The target is a nucleotidyltransferase family protein from Cetobacterium, possibly a single domain of it. Its site was a mostly helical surface, with hydrophobic L54, F55, I58 and A59 alongside polar S53, K56, K61, H62 and D66.

Target sequence: MLKKDLYSHRSEILEICENEGIKKLMLFGSTAREESSSISDIDFLVEFKTNKSLFKIIALKHKLEDLLQNNVDLLTPDSLSPYFKNDVLKEAEIFYEA

Starting antibody Fv: VH: EVQLQESGPSLVKPSQTLSLTCSVTGDSSTFIGWSWIRKFPGNKLEYMGYIVYSGSTDYHPSLKSRISITRDTSKNQHYLQLSSVTTEDTATYYCANINGNYWGEGTLVTVSA VL: DIVLTQSPATLSVTPGDSVSLSCRASQSVSDLLHWYQQKSHESPRLLIKYASRLESGIPSRFSGSGSGTDFTLSINSVETEDFGMYFCQQLHDEPSTFGGGTKLEIK

The two are predicted to dock like this:
């Protein structure tokens, strides 16, 4: 998905974030770098206000995919390899913060 | 092309610990993690729990005091331990990926004196 | 725990019949529901994910519908290889739970 097309849905994504108890949502990867195509996956890093189960993370991924009609890779800090975590955090841009 | 295979004993005595291994071949690097599911006589399925790549686990509340799911990433293997078994733990045990589109062949474990 | 109730327990049909299998949840699971087939002496096979999304490699005669508490797996024109057990699974709440199954058998 192109970055501009993603941002056209921003208000809807923010509503999902508020309803799902998200502390912070960050965009990274090719979409954040403006190197994506219309079919590229969308990469988000998510932090919840409270600890969430794996199935709640999967449910959020599904909600975002339905809204955006695109594959969404949804990661948490715990799912990042230590070798990539610093690089991801350097390039990530805040999309939503509570 | 990911393949999962359960291995371990087919017969375990009551009060012993059931130990099973799931061996994974092929490229599973994009998977979230792995789960253990069992099928009782009478076709009842129970989701026992999972382990994610970080090592974090979650277990069915009824099993929480007896279950351990661990992994050895160097061997690409995941393990189930269920302690203090009874005849009610007789089941076919499966390993699967969390998304549920890859399953092992299953292994029947009978708990009997 | 969310209880999934599948009905009927057994469904006897002739090849070529079209059928619907029901899964009802004790509370809303949104669309976070999967359908599996399990034939005798085989592992479960994912058919439908997220209530209505056909898994890659599954024949188009299988379809799923529903949201919330009421879900349906439909098989249009049952084939001989379709006989076996069918299970639903919810992924909305932990622990994930399965329905009791529906046996599809030849009449």
């Amino acid at each position: 998905m192109l970055k501009k097309d993603l941002y056209s849905h921003r208000s809807e994504i923010l509503e999902i974030c508020e309803n799902e108890g998200i502390k912070k949502l960050m965009l990274f990867g090719s979409t954040a770098r403006e190197e994506s195509s219309s079919i590229s996956d969308i990469d988000f890093l998510v932090e919840f206000k409270t600890n969430k189960s794996l199935f709640k993370i999967i449910a959020l991924k599904h909600k975002l995919e339905d809204l955006l009609q695109n594959n969404v890779d949804l990661l948490t800090p715990d799912s990042l390899s230590p070798y990539f975590k610093n690089d991801v955090l350097k390039e990530a841009e805040i999309f939503y913060e509570a | 092309e990911v393949q999962l295979q359960e291995s371990g004993p087919s017969l375990v005595k009551p009060s012993q610990t059931l130990s099973l291994t799931c061996s994974v071949t092929g490229d599973s690097s994009t998977f979230i993690g792995w789960s253990w599911i069992r099928k009782f006589p009478g076709n009842k399925l129970e989701y026992m729990g999972y382990i994610v790549y970080s090592g974090s686990t979650d277990y069915h509340p009824s099993l929480k005091s007896r279950i351990s799911i661990t992994r050895d990433t160097s061997k690409n293997q995941h393990y189930l331990q269920l302690s203090s078994v009874t005849t009610e733990d007789t089941a076919t045990y499966y390993c699967a990926n969390i998304n549920g589109n890859y399953w092992g062949e299953g292994t029947l474990v009978t708990v009997s004196a | 725990d969310i209880v999934l109730t599948q009905s009927p327990a057994t469904l006897s049909v002739t090849p070529g019949d079209s059928v619907s299998l029901s899964c009802r949840a004790s509370q809303s699971v949104s669309d976070l529901l999967h359908w599996y087939q399990q034939k005798s002496h085989e592992s479960p096979r994912l058919l439908i994910k997220y209530a209505s999304r056909l898994e890659s490699g599954i024949p188009s005669r299988f379809s799923g519908s529903g949201s919330g508490t009421d879900f349906t797996l439909s098989i249009n024109s049952v084939e001989t290889e379709d006989f076996g057990m069918y299970f639903c699974q919810q992924l909305h709440d932990e622990p994930s739970t399965f329905g009791g199954g529906t046996k599809l058998e030849i009449k």

Numbering is sequential along each chain. Binder residues are marked VH or VL, and unmarked residues belong to the target. All structures and binding outcomes were computed, with no experimental measurements behind them. Each trial was compared with the reference, the best design up to that point.

Trial 1 changed I to V at VH position 32, S to V at VH 54 and L to A at VL 91. VH I32 had touched L54 and I58, VL L91 had touched F55, and VH S54 had no steady contact. With these mutations, predicted binding improved, and all three entered the reference. The smaller side chains kept their partners, VH V54 stayed free, VH V52 reached L54, and VL D31 paired with K63 while nearing like-charged E20. Trimming may have let the surfaces settle together, though no mutation was isolated.

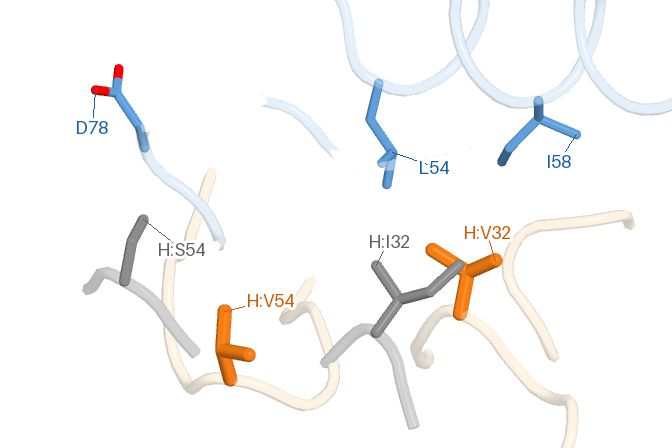
I to V at VH 32 and S to V at VH 54 near L54, I58 and D78, with old side chains gray, new ones orange and target residues blue. These views use one predicted model apiece and draw its polar contacts as dashes; the text goes by what most predictions agree on, which may be fewer bonds.

Trial 2 changed V to Y at VH 32, D to E at VL 31 and Y to M at VL 50. VH V32 had touched L54 and I58, VL D31 had paired with K63, and VL Y50 had touched A59 and hydrogen-bonded to H62. For modelled binding, the set was detrimental. VH Y32 reached K61, but the pose shifted, the K63 and H62 bonds vanished, and VL E94 lost its hydrogen bonds to S53 and the L54 backbone. Those polar losses probably outweighed the added packing.

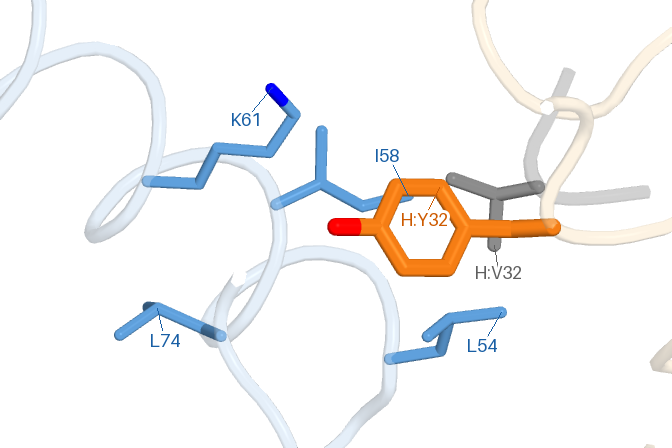
V to Y at VH 32, with L54, I58, K61 and L74.

Trial 3 changed D to Y at VL 31, R to H at VL 53 and H to Q at VL 92, residues that had met K63, D66 and K56, respectively. The predicted grip loosened. VL Y31 lay against A59 and K63, VL H53 met H62, and VL Q92 only grazed the target. Salt bridges to K63, D66 and, from VL D93, K56 disappeared, a plausible cost on this charged surface.

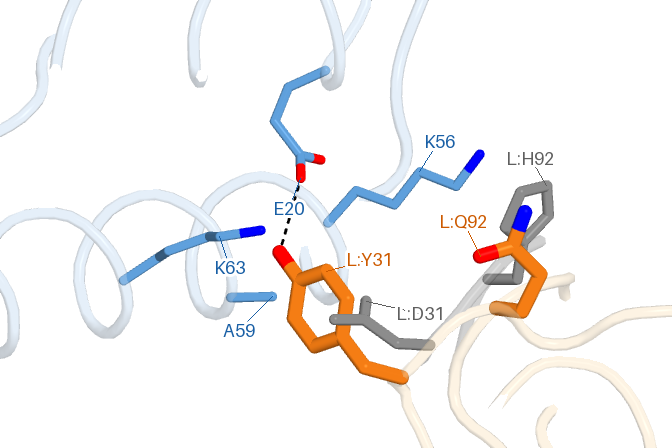
D to Y at VL 31 and H to Q at VL 92, with E20, K56, A59 and K63.

Trial 4 changed L to R at VL 32 and Y to I at VL 50. Both old residues had rested on A59, with the tyrosine also bonding to H62. Against the reference, computed binding was worse. VL R32 took over hydrogen bonding to H62, but VL I50 left A59, and the K63 salt bridge broke. Replacing the bond alone was apparently insufficient.

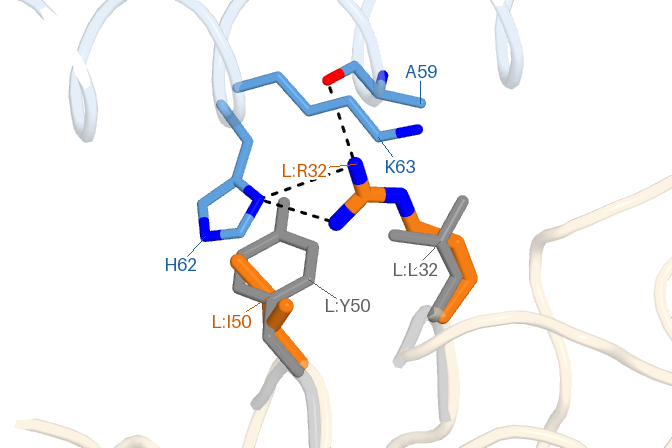
L to R at VL 32 and Y to I at VL 50 near A59, H62 and K63, with the old binder laid onto the new pose.

Trial 5 changed D to M at VL 31, Y to H at VL 50 and R to P at VL 53, the partners of K63, H62 and D66. With these substitutions, predicted binding weakened greatly. The variant could not be placed reliably, so contacts offered no explanation. Removing two charges and putting proline in CDR-L2 may both have hurt.

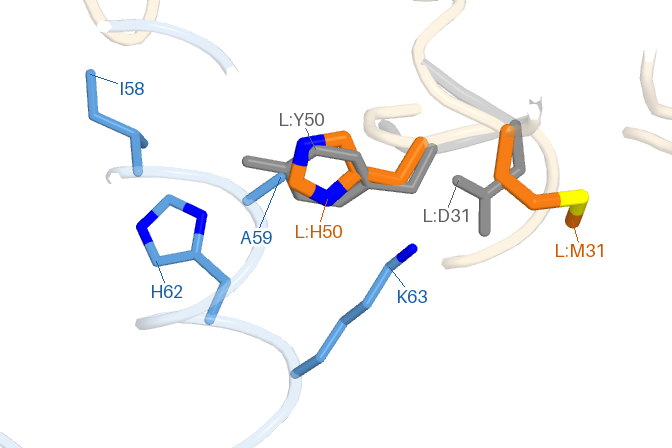
Y to H at VL 50 and D to M at VL 31, laid onto the earlier design's pose near I58, A59, H62 and K63.

Trial 6 changed A to L at VL 91 and E to Q at VL 94. Both had touched F55, and the glutamate had hydrogen-bonded to S53 and the L54 backbone. For expected binding, the pair was strongly detrimental. No dependable pose emerged. Since the starting design had accommodated VL L91, suspicion fell on glutamine, a weaker hydrogen-bond acceptor than glutamate.

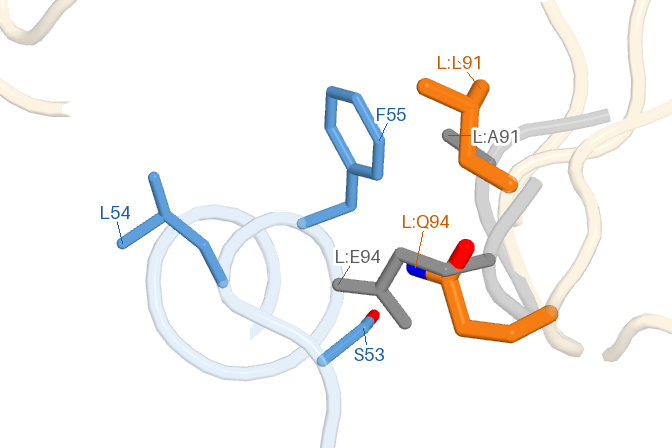
E to Q at VL 94 and A to L at VL 91, with S53, L54 and F55.

Trial 7 changed V back to I at VH 32, N to D at VH 99 and H to Y at VL 92. VH V32 had touched L54 and I58, VH N99 had grazed I58 and H62, and VL H92 had met K56. The modelled grip tightened, and all three were carried forward. VH I32 kept only I58 and VH D99 stayed marginal. VL Y92 lay along K56 and made backbone hydrogen bonds with S53 and K56, which may have helped, as may VL D31 moving away from E20.

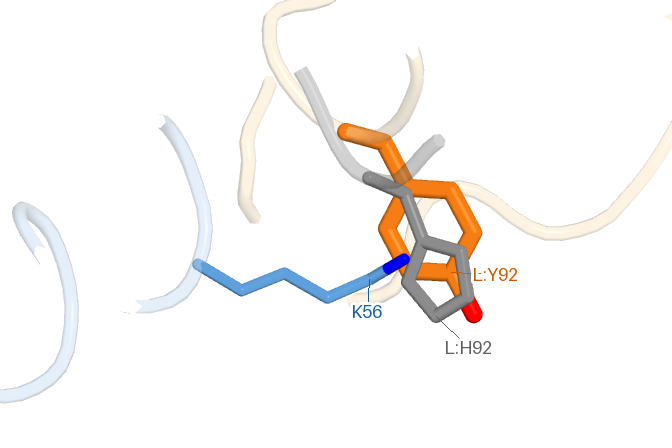
H to Y at VL 92, with K56.

Trial 8 changed I to Q at VH 32, Y to R at VL 92 and S to G at VL 96, which had contacted I58, K56 and F55, respectively. Predicted binding fell below the reference. The pose moved, and although VH Q32 retained I58, VL R92 sat near K56 and VL G96 hardly reached F55. Charge repulsion and thinner packing were likely causes.

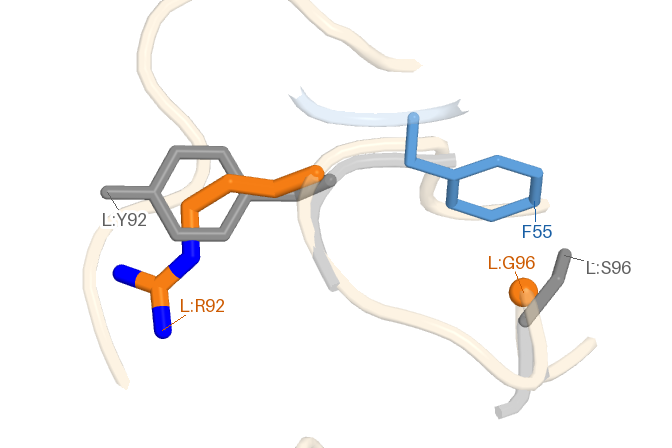
Y to R at VL 92 and S to G at VL 96 near F55, with the old binder laid onto the new pose.

Trial 9 changed S to E at VL 30, which had no steady contact, and R to K at VL 53, which by then only brushed H62 and D66. With these mutations, computed binding improved, and both joined the reference. VL E30 stayed free, VL K53 formed a salt bridge with D66, and VH I32 reached K61. The restored charge pair plausibly helped, although VL D93 lost its bridge to K56.

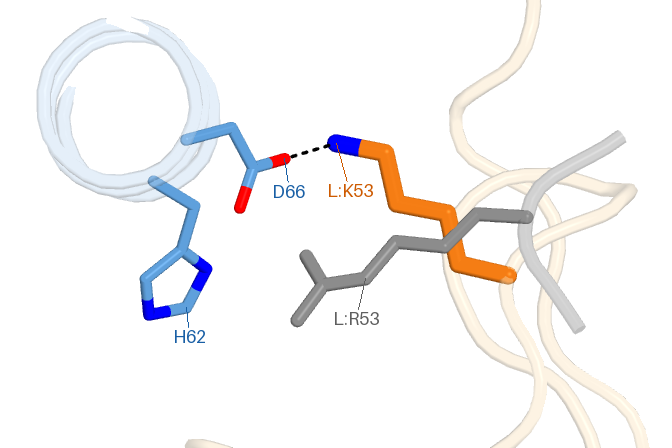
R to K at VL 53, with H62 and D66.

Trial 10 changed V to T at VH 52, Y to M at VL 50 and A to S at VL 91, which had touched L54, A59 with H62, and F55, respectively. For predicted binding, the combination was highly detrimental. VL S91 kept F55, but VH T52 nearly lost L54, and VL M50 gave up A59 and the H62 hydrogen bond. VL E94 also released the L54 backbone. Reduced packing and lost bonds probably compounded each other.

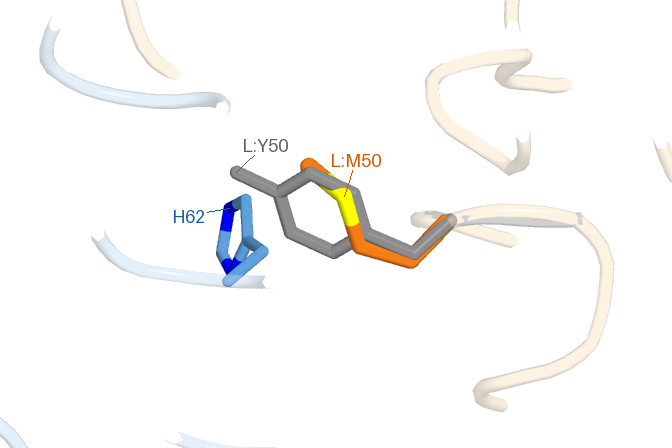
Y to M at VL 50 near H62, with the old binder laid onto the new pose.

Trial 11 changed T to R at VH 30 and G to L at VH 33, neither previously in steady contact, and E to D at VL 94, the partner of S53, L54 and F55. The expected grip slackened. VH L33 met L54, while VH I32 and VH V52 lost their contacts. VL D94 held only its S53 bond. Aspartate was probably too short, and the added leucine may have displaced its neighbours.

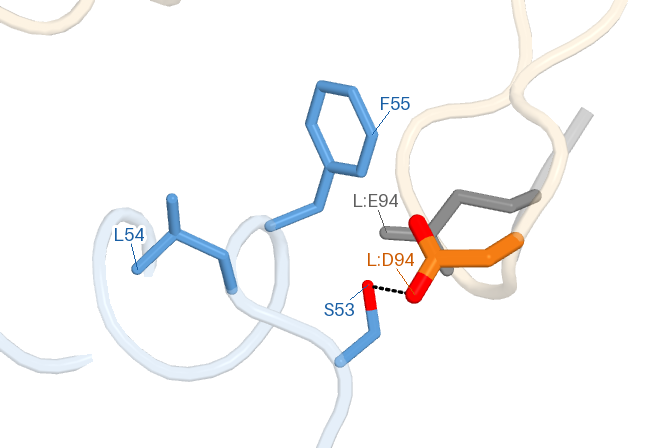
E to D at VL 94, with S53, L54 and F55.

Trial 12 changed Y to I at VH 53, L to I at VL 32 and Y to D at VL 92. VH Y53 had grazed L75, both VL residues had touched K56, and VL L32 had also met A59. Modelled binding was far worse than the reference. VL D92 and VL E30 formed salt bridges with K56, but VH I53 left the target, VL I32 kept only A59, and VL E94 lost its backbone bond. Charge pairing apparently could not replace close packing around K56.

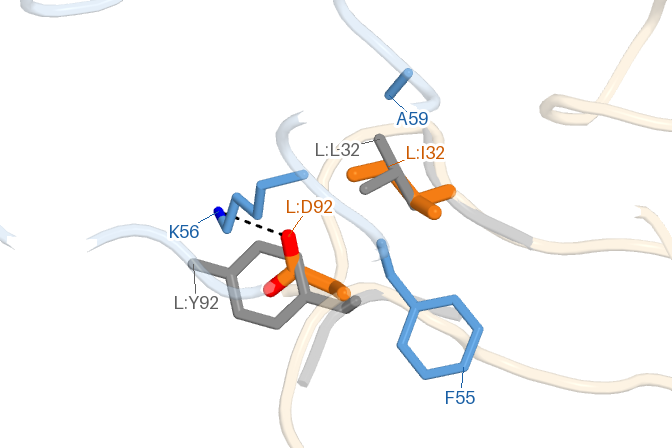
Y to D at VL 92 and L to I at VL 32, with F55, K56 and A59.

Trial 13 changed T to R at VH 30, which had no steady contact, and A to L at VL 91, beside F55. With these mutations, predicted binding stayed about the same, and the reference was retained. VH R30 reached D41 and N71, while VL L91 and VH I98 touched F55. Leucine thus seemed tolerable, strengthening the suspicion that VL Q94 had been the trouble in trial 6.

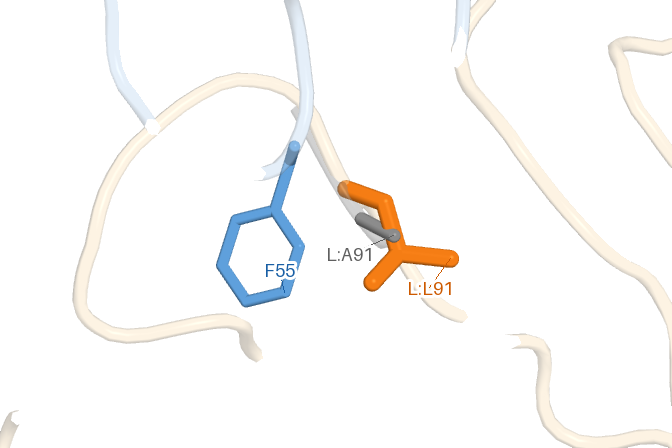
A to L at VL 91, with F55.

Trial 14 changed Y to L at VH 53, Y to F at VL 50 and Y to L at VL 92. These tyrosines had grazed L75, bonded to H62 and lain along K56, respectively. For computed binding, the exchange was detrimental. VH L53 lost contact, and VL L92 left K56 but made a backbone bond with S53. VL F50 still touched A59 and H62 without the hydrogen bond, suggesting that the hydroxyl mattered, though it was not tested alone.

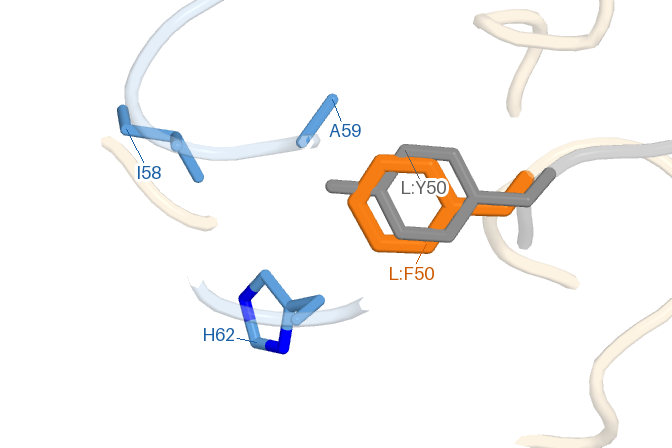
Y to F at VL 50, with I58, A59 and H62.

Trial 15 changed Y to Q at VH 50, Y to R at VL 50 and Y to V at VL 92. The old rings had covered L54 with F55, A59 with H62, and K56, respectively. The predicted grip loosened sharply. In a shifted pose, VL R50 paired with D66, but VH Q50 lost L54, VL V92 barely reached the target, and VL E94 lost its backbone bond. Removing so much aromatic surface probably undermined the fit.

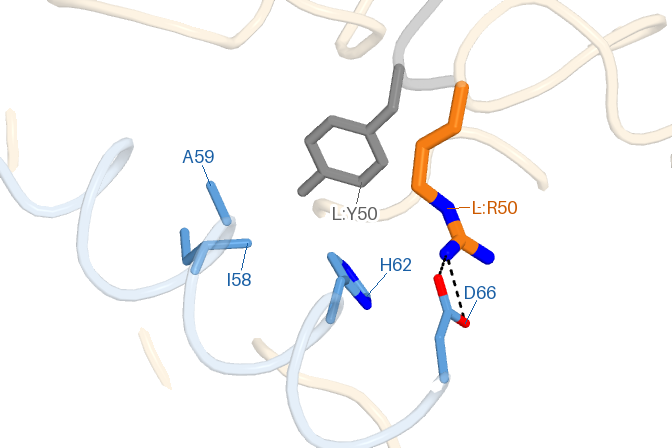
Y to R at VL 50, with I58, A59, H62 and D66.

The best design came from trial 9. It was predicted to bind far better than the start, with a moderately confident interface, and carried VH V54 and D99 plus VL E30, K53, A91 and Y92.

Final sequence: VH: EVQLQESGPSLVKPSQTLSLTCSVTGDSSTFIGWSWIRKFPGNKLEYMGYIVYVGSTDYHPSLKSRISITRDTSKNQHYLQLSSVTTEDTATYYCANIDGNYWGEGTLVTVSA VL: DIVLTQSPATLSVTPGDSVSLSCRASQSVEDLLHWYQQKSHESPRLLIKYASKLESGIPSRFSGSGSGTDFTLSINSVETEDFGMYFCQQAYDEPSTFGGGTKLEIK

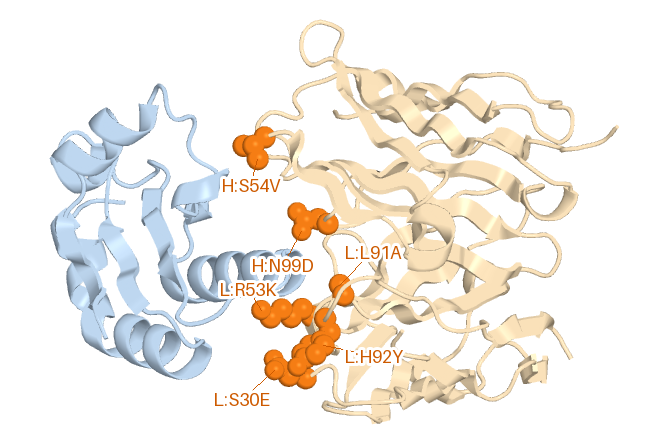
The final complex, with the target pale blue, the binder pale orange and side chains differing from the start as orange spheres.

The predictions favored hydrophobic cover for L54, F55 and I58, supplied by aromatic VH Y47 and Y50 and aliphatic VH I32 and V52. VL S96 also lined F55, as did VL 91, where alanine or leucine served. VL L32 and Y92 suited K56, and lysine at VL 53 suited D66. Two side chains were favored for combining packing with hydrogen bonds: VL Y50 at A59 and H62, and VL E94 at S53, L54 and F55. Every variant replacing either fared worse, although always alongside other mutations. The predictions argued against shortening or neutralizing VL E94, placing positive charge at VL 92, and trading well-fitted tyrosines for new salt bridges.